A binder for this site on a gammaproteobacterial single-stranded DNA-binding protein faces a mixed chemical problem. The target's strands present positively charged arginines right beside aromatic and aliphatic side chains, so charged and greasy groups must be accommodated on the same surface.

The target sequence: MASRGINKVILVGNLGQDPEVRYMPNSNAVTTLSIATSESWRDKQTGEMKEQTEWHRVVLFGKLAEVASEYLRKGSQVYIEGQLRTRKWQDQHGQDRYSTEVVVNVNGSMQMLGSRQHSGSPSSDRKA

The starting design, a 63-residue helical minibinder: SEEEEFEEYLSGMDKEGLEILYIELQEQLEDKDLSEEERKKIKKKLEIVKRFIKKKDEEEQNQ

Predicted structure:
Amino acid sequence: MASRGINKVILVGNLGQDPEVRYMPNSNAVTTLSIATSESWRDKQTGEMKEQTEWHRVVLFGKLAEVASEYLRKGSQVYIEGQLRTRKWQDQHGQDRYSTEVVVNVNGSMQMLGSRQHSGSPSSDRKA
Amino acid sequence: SEEEEFEEYLSGMDKEGLEILYIELQEQLEDKDLSEEERKKIKKKLEIVKRFIKKKDEEEQNQ
């Protein structure tokens, strides 16, 4: 069943909390990130600076999951290539819920940004 | 039955979908406000999903 269309998401943003790593029954890691992207602009009517932040749930599989869990922290900046996936689940009250995540597997990528000292904090003398 | 309906739902999912659902159920268990009954239901679903993930792993090895 070949699919048509393009399902690609590109994000550059910052983690809102430390990564959450979890392990599958076969011991493979899966890591979730909460990534913020923001836009700012000047409101033409009021002259005030406006800002809007969007939060993205990102799920990493395989080696990228391990790397993310080891090296990323709240505030870390990352580049993400993944695809959208929507799933149905039931919350604790039995209500159907729909969640959309950005999934990063073998067909996607993740790159840590800001691992150099010029970002304002000294690193621990380690590489990114 | 409810278990059979849940298993039918899972049988239509790919491995990545099952793994994401597994994570969601684990996250639900971290809610400190869960009743013991709610926690038990989530744990039961988690065990079923775990079984399906193992089945998918075995199928991939045999193909």

All structures and outcomes here are predictions from a structural model, plausible but untested by experiment.

## Candidate 1: K45N

Lys45, in the binder's third helix, only grazed the target's Gln90. K45N was expected to leave affinity intact, so the starting design remained the running best. Asn45 found no steady partner, while the binder's Tyr9 picked up packing against the target's Lys88. The lysine had probably contributed little.

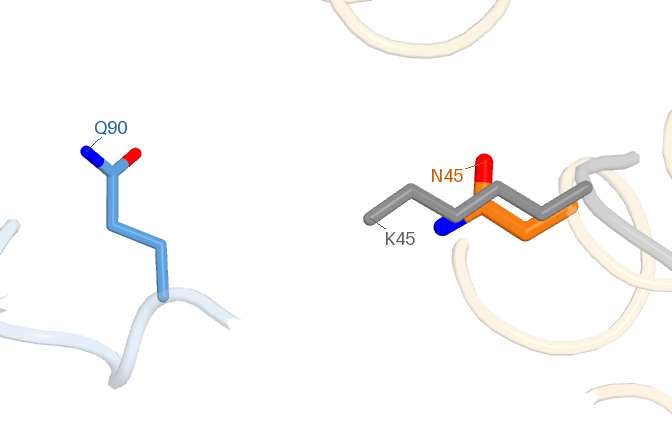
K45N beside the target's Gln90, with the old side chain gray, the new one orange and target residues blue. Dashes in these pictures mark polar contacts in a single prediction; only those that persist from model to model count as bonds in the text.

## Candidate 2: E19R and E30Q

In the binder's second helix, Glu19 lay against the target's Met24 and Phe61, and Glu30 formed a salt bridge with its Arg22. The predicted outcome for E19R with E30Q, compared with the running best, was a large loss. The model could not place this variant confidently. Removing two acids and adding an arginine may have been a poor match for an arginine-rich site, but neither mutation could be blamed individually.

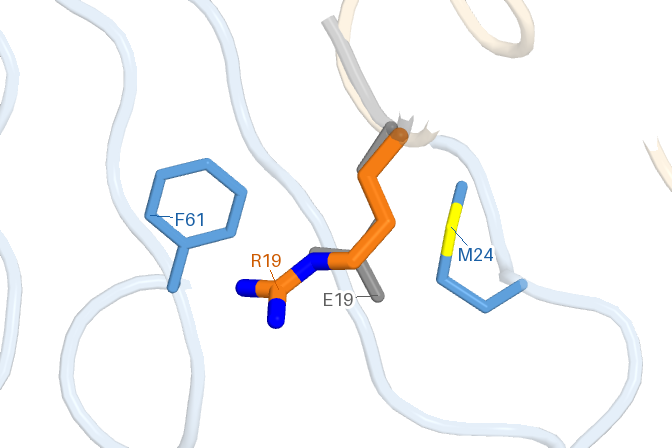
E19R with the target's Met24 and Phe61.

## Candidate 3: K50V

The binder's Lys50, in the third helix, rested on Pro25 in a target loop. The K50V variant was modelled to associate about as readily as the running best and was not kept. Valine still touched Pro25, although the binder's Ile53 and Lys54 lost that contact and its Gln26 left the target's Arg22. The lysine's charge appeared dispensable.

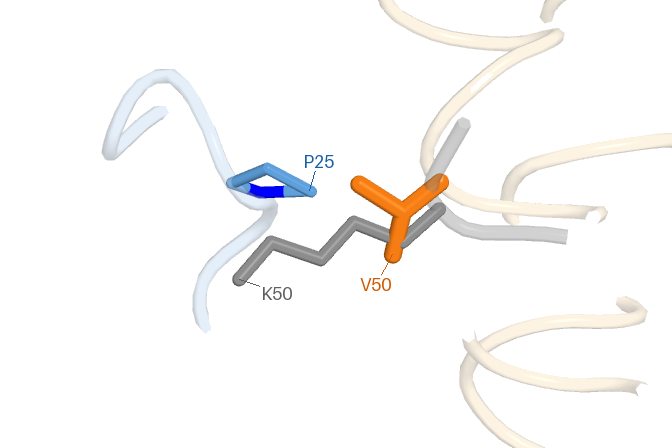
K50V with the target's Pro25.

## Candidate 4: I20M

Ile20, in the binder's second helix, packed against the target's Phe61 and Arg87. I20M was expected to raise affinity, and this candidate became the running best.

Met20 kept both partners and also reached the target's Arg85, Glu101 and Val103, while the binder's Glu16 stopped packing on the target's Asn105. Methionine is longer and more flexible than isoleucine, which probably let it settle among nonpolar groups and the hydrocarbon stems of charged side chains.

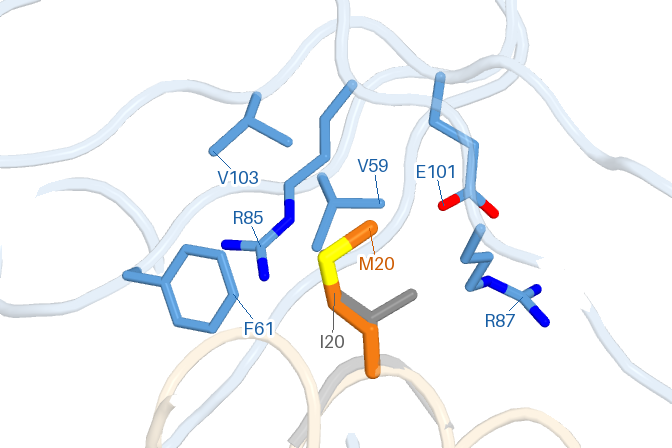
I20M among the target's Val59, Phe61, Arg85, Arg87, Glu101 and Val103.

## Candidate 5: I23D and K50H

The binder's Ile23, in the second helix, sat against the target's Arg22, Met24 and Val30, while Lys50 touched its Pro25. For I23D with K50H, the computed result was a large loss against the running best. No reliable bound arrangement emerged. Aspartate would pay heavily to shed water beside methionine and valine, making it the likelier culprit, though the histidine could have contributed.

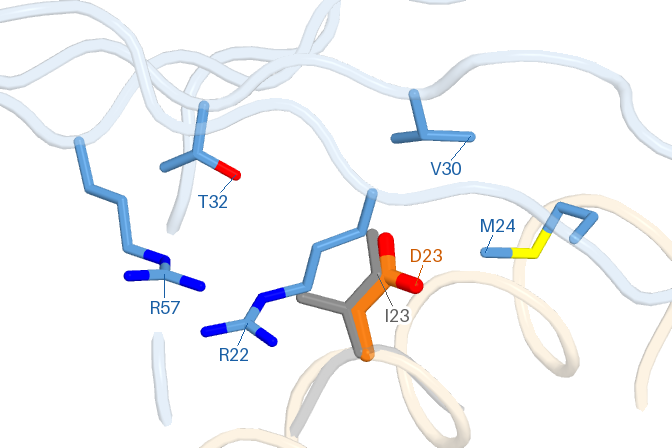
I23D, laid onto the earlier design's pose, with the target's Arg22, Met24, Val30, Thr32 and Arg57.

## Candidate 6: E24Q and E38M

In the binder's second helix, Glu24 packed on the target's Arg87 and Trp89 and formed a salt bridge with that arginine. Glu38, in the third helix, brushed the target's Gln92. With E24Q and E38M, the binder was predicted to associate more readily than the running best, and both mutations were carried forward.

Gln24 retained the packing and hydrogen-bonded to Arg87, while Met38 settled against Gln92. A neutral amide may be easier to bury beside tryptophan than an acid, and methionine offered extra nonpolar surface. This candidate alone could not divide the credit.

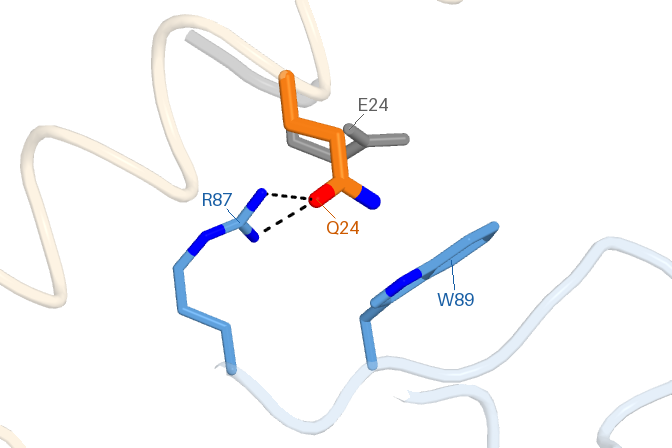
E24Q with the target's Arg87 and Trp89.

## Candidate 7: E19Y and Q28M

Both positions lay in the binder's second helix, where Glu19 contacted the target's Met24 and Phe61 and Gln28 by now only skimmed its Trp89. Together, E19Y and Q28M were expected to raise affinity, giving a new running best.

Tyr19 packed against the target's Met24, Asn28, Val30 and Phe61 and hydrogen-bonded to its Asn26 and Asn28. Met28 lay against the target's Trp89, Asp91 and Gln92. Elsewhere, the binder's Glu16 regained its packing on Asn105 of the target, and its Lys54 left Pro25. Tyrosine's ring and hydroxyl plausibly suited a greasy patch with a polar rim, but either mutation could have driven the gain.

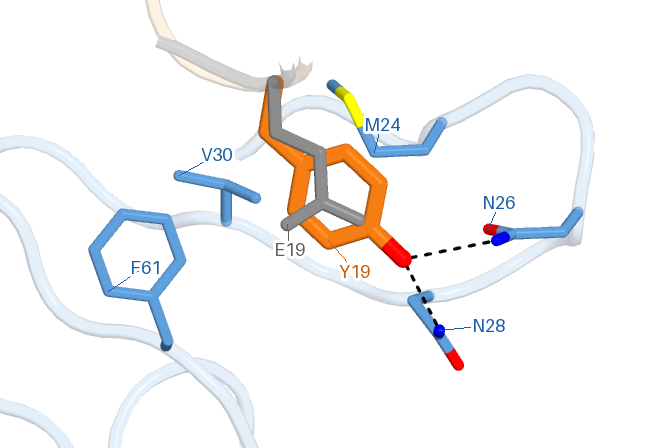
E19Y with the target's Met24, Asn26, Asn28, Val30 and Phe61.

## Candidate 8: E5R and Q26E

Glu5, in the binder's first helix, had no lasting target contact, while Gln26, in the second, leaned on the target's Arg22. Against the running best, the predicted outcome for E5R with Q26E was a wash, and neither was kept. Arg5 also lacked a partner, and Glu26 formed a salt bridge with Arg22. Either that bridge added little or the two mutations offset each other.

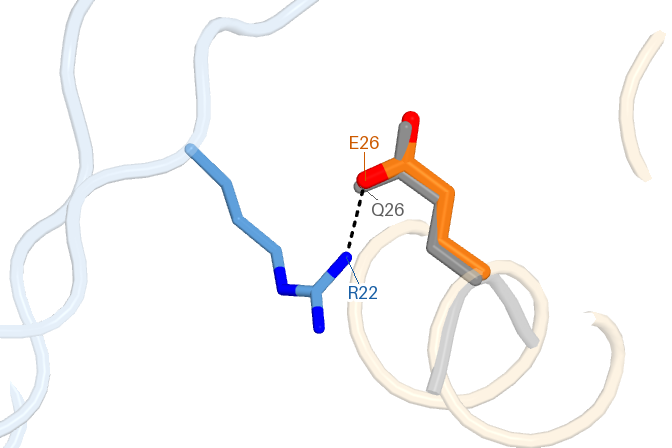
Q26E with the target's Arg22.

## Candidate 9: Q24L

The binder's Gln24 hydrogen-bonded to the target's Arg87 and packed against both it and Trp89. The Q24L variant was modelled to associate less readily than the running best. Leucine preserved the packing but could not make the hydrogen bond, and the binder's Met28 lost touch with the target's Gln92. Nonpolar contact alone seemed insufficient beside this arginine.

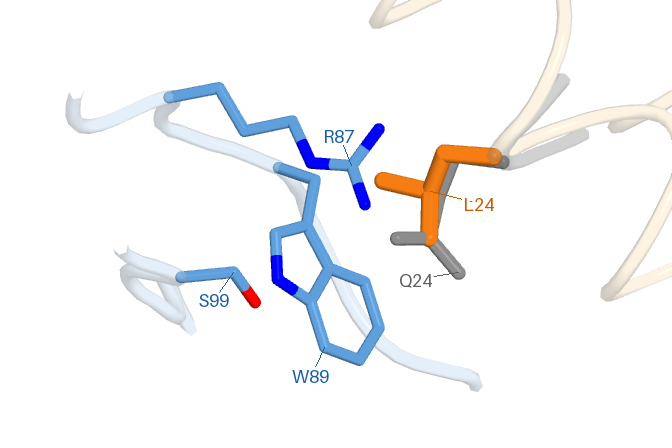
Q24L with the target's Arg87, Trp89 and Ser99.

## Candidate 10: Y9E

Tyr9, in the binder's first helix, made a hydrogen bond to the backbone of the target's Lys88. Y9E was expected to leave affinity essentially unchanged and was not adopted. Glu9 made no persistent contact, suggesting that the tyrosine's bond was worth little, perhaps because water could replace it.

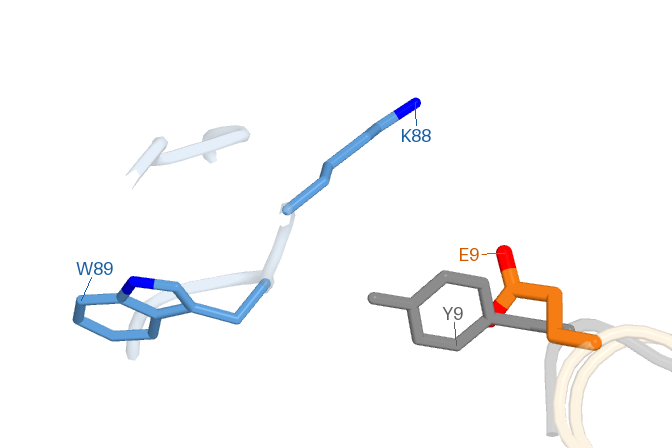
Y9E with the target's Lys88 and Trp89.

## Candidate 11: D57H

Asp57, in the binder's third helix, packed against and hydrogen-bonded to the target's Asn26. The computed outcome for D57H was a draw with the running best, which stayed in place. Histidine kept the packing without the bond. Meanwhile, the binder's Met38 and Lys54 gained contacts with the target's His93 and Pro25, respectively. The bond may have been minor, or these contacts may have compensated.

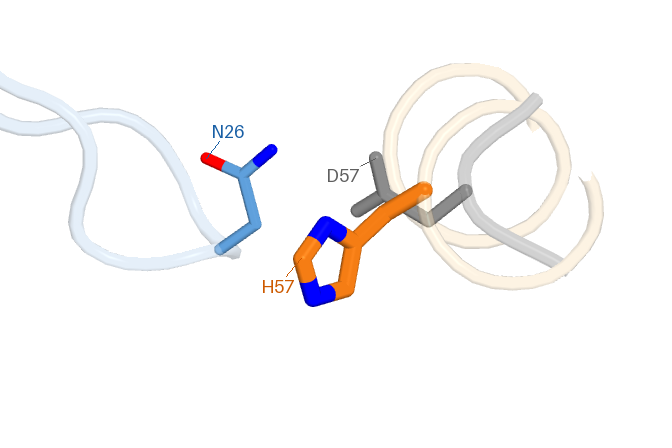
D57H with the target's Asn26.

## Candidate 12: I23E and E30W

The binder's Ile23 packed on the target's Arg22, Met24 and Val30. Its Glu30 paired with Arg22, though close to the like charge of the target's Glu20. The variant carrying I23E and E30W was predicted to associate far less readily than the running best.

Glu23 formed salt bridges with the target's Arg22 and Arg57 but abandoned Met24 and Val30, and Trp30 found no stable contact. Among other shifts, the binder's Glu27 lost its bridge to Arg57. The new ion pairs apparently could not repay the lost packing and former bridges. Both acids tried at position 23 accompanied large losses, though each came with a second mutation.

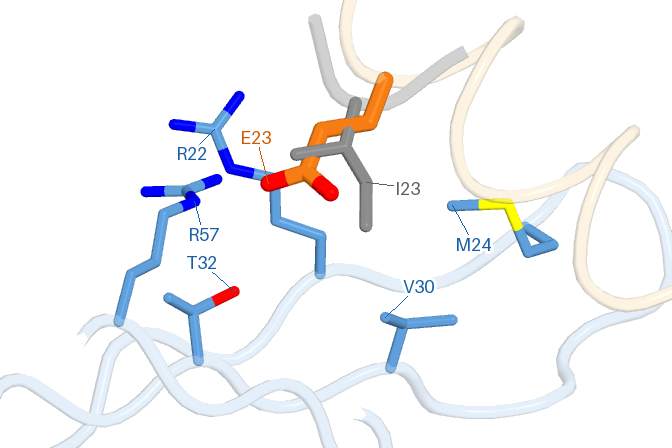
I23E with the target's Arg22, Met24, Val30, Thr32 and Arg57.

## Candidate 13: K50F

The binder's Lys50 still rested on the target's Pro25. K50F was expected to lower affinity relative to the running best. Phe50 touched Pro25, while the binder's Ile53 no longer did. That contact had also vanished with the tolerated valine, so the contacts did not explain the difference. The rigid ring may simply have been too bulky.

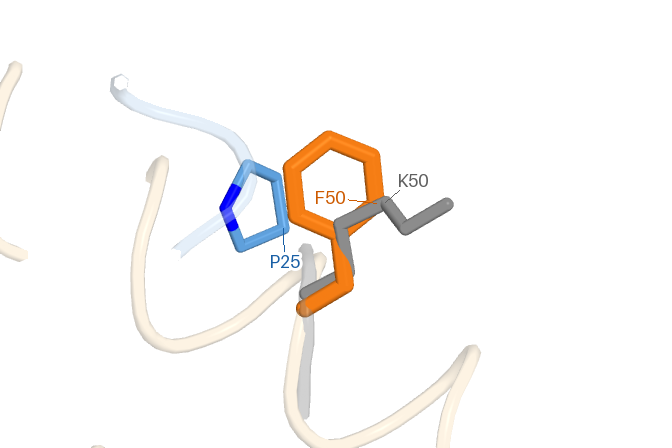
K50F with the target's Pro25.

## Candidate 14: Q24E

This mutation restored the binder's original glutamate in place of Gln24, which hydrogen-bonded to the target's Arg87 and packed on it and Trp89. The predicted outcome for Q24E, relative to the running best, was a loss.

Glu24 recovered the salt bridge and still touched Trp89, but no longer packed on Arg87, and the binder's Gln26 left the target's Arg22. This reversal isolated a benefit from glutamine, at least in this background. Together with the leucine result, it suggested a need for hydrogen bonding without the cost of burying a charge.

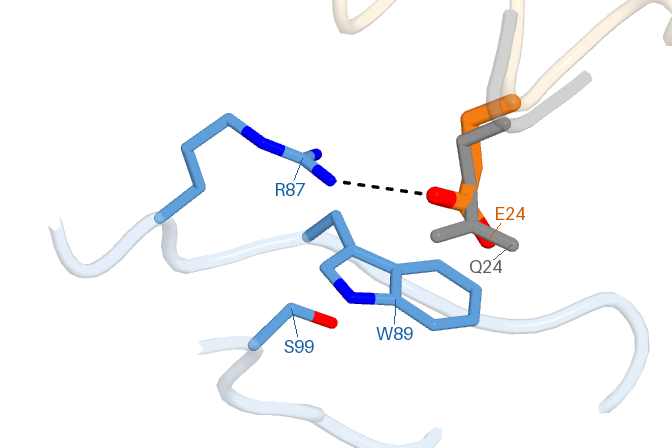
Q24E with the target's Arg87, Trp89 and Ser99.

## Candidate 15: D14L

Asp14, in the loop between the binder's first two helices, formed a salt bridge with the target's Arg85. The D14L variant was modelled to associate far less readily than the running best. Leu14 had no steady contact with the target. The missing bridge was the simplest explanation, although aspartate may also have stabilized the start of the second helix.

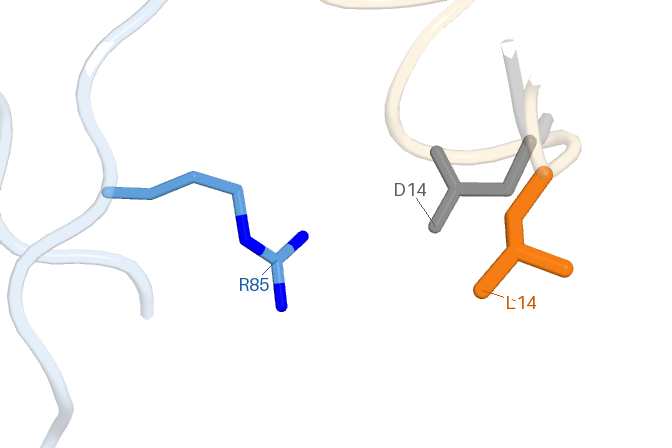
D14L with the target's Arg85.

## Candidate 16: Q26E

The binder's Gln26, which packed on the target's Arg22, was now mutated on its own. Q26E was expected to leave affinity intact, and the running best was retained. Glu26 again bridged to Arg22. With the binder's Glu30 already paired to that arginine, another acid probably had little to add.

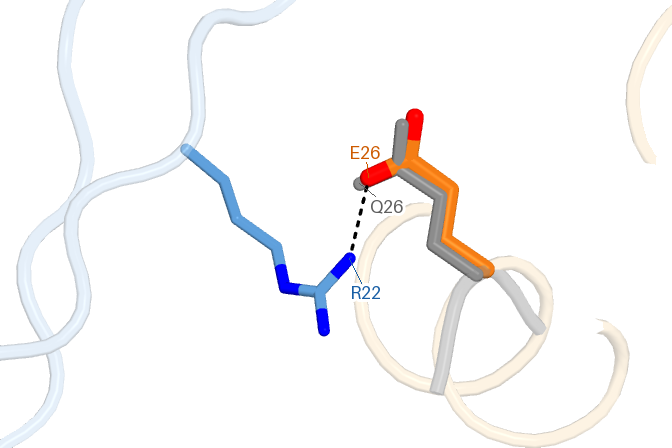
Q26E as a single mutation, with the target's Arg22.

## The final design

The overall best was candidate 7, carrying E19Y, I20M, E24Q, Q28M and E38M. It was predicted to bind far better than the starting design, with a confidently modelled interface.

Its sequence: SEEEEFEEYLSGMDKEGLYMLYIQLQEMLEDKDLSEEMRKKIKKKLEIVKRFIKKKDEEEQNQ

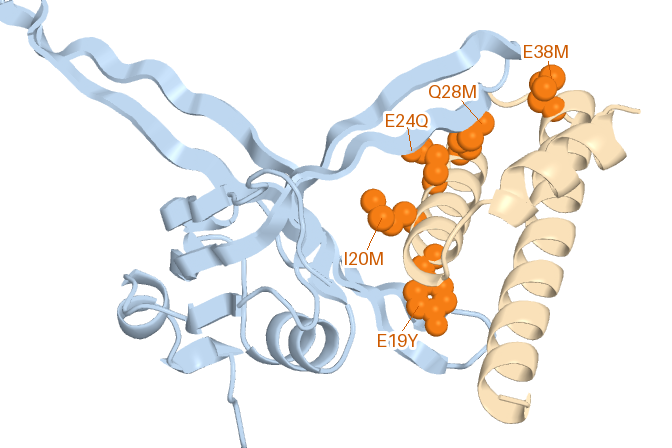
The whole final complex, with the target pale blue, the binder pale orange and the side chains that differ from the start as orange spheres.

## What this target wants

The predictions favored an interface carried by the binder's second helix, with a largely uncharged center. Position 20 preferred flexible methionine against the target's Phe61, Val103 and arginine stems. Position 24 preferred glutamine to either leucine or glutamate beside the target's Arg87 and Trp89. Isoleucine at 23, covering the target's Met24 and Val30, appeared worth preserving. Tyrosine at 19 and methionines at 28 and 38 added packing in favored variants, although their individual contributions remained unresolved.

Around that center, the predictions supported keeping the binder's Asp14 paired with the target's Arg85. The binder's Glu27 and Glu30 also bridged to the target's Arg57 and Arg22, but neither was tested alone. Binder positions 9, 26, 45 and 57 tolerated the substitutions tried, without predicted benefit.

The predictions argued against leucine at binder position 14, phenylalanine at 50 and, less certainly, acids at 23, arginine at 19 or removal of the acid at 30. A new salt bridge was no guarantee of tighter predicted binding: the favored design combined close packing and neutral hydrogen bonds with the ion pairs already around them.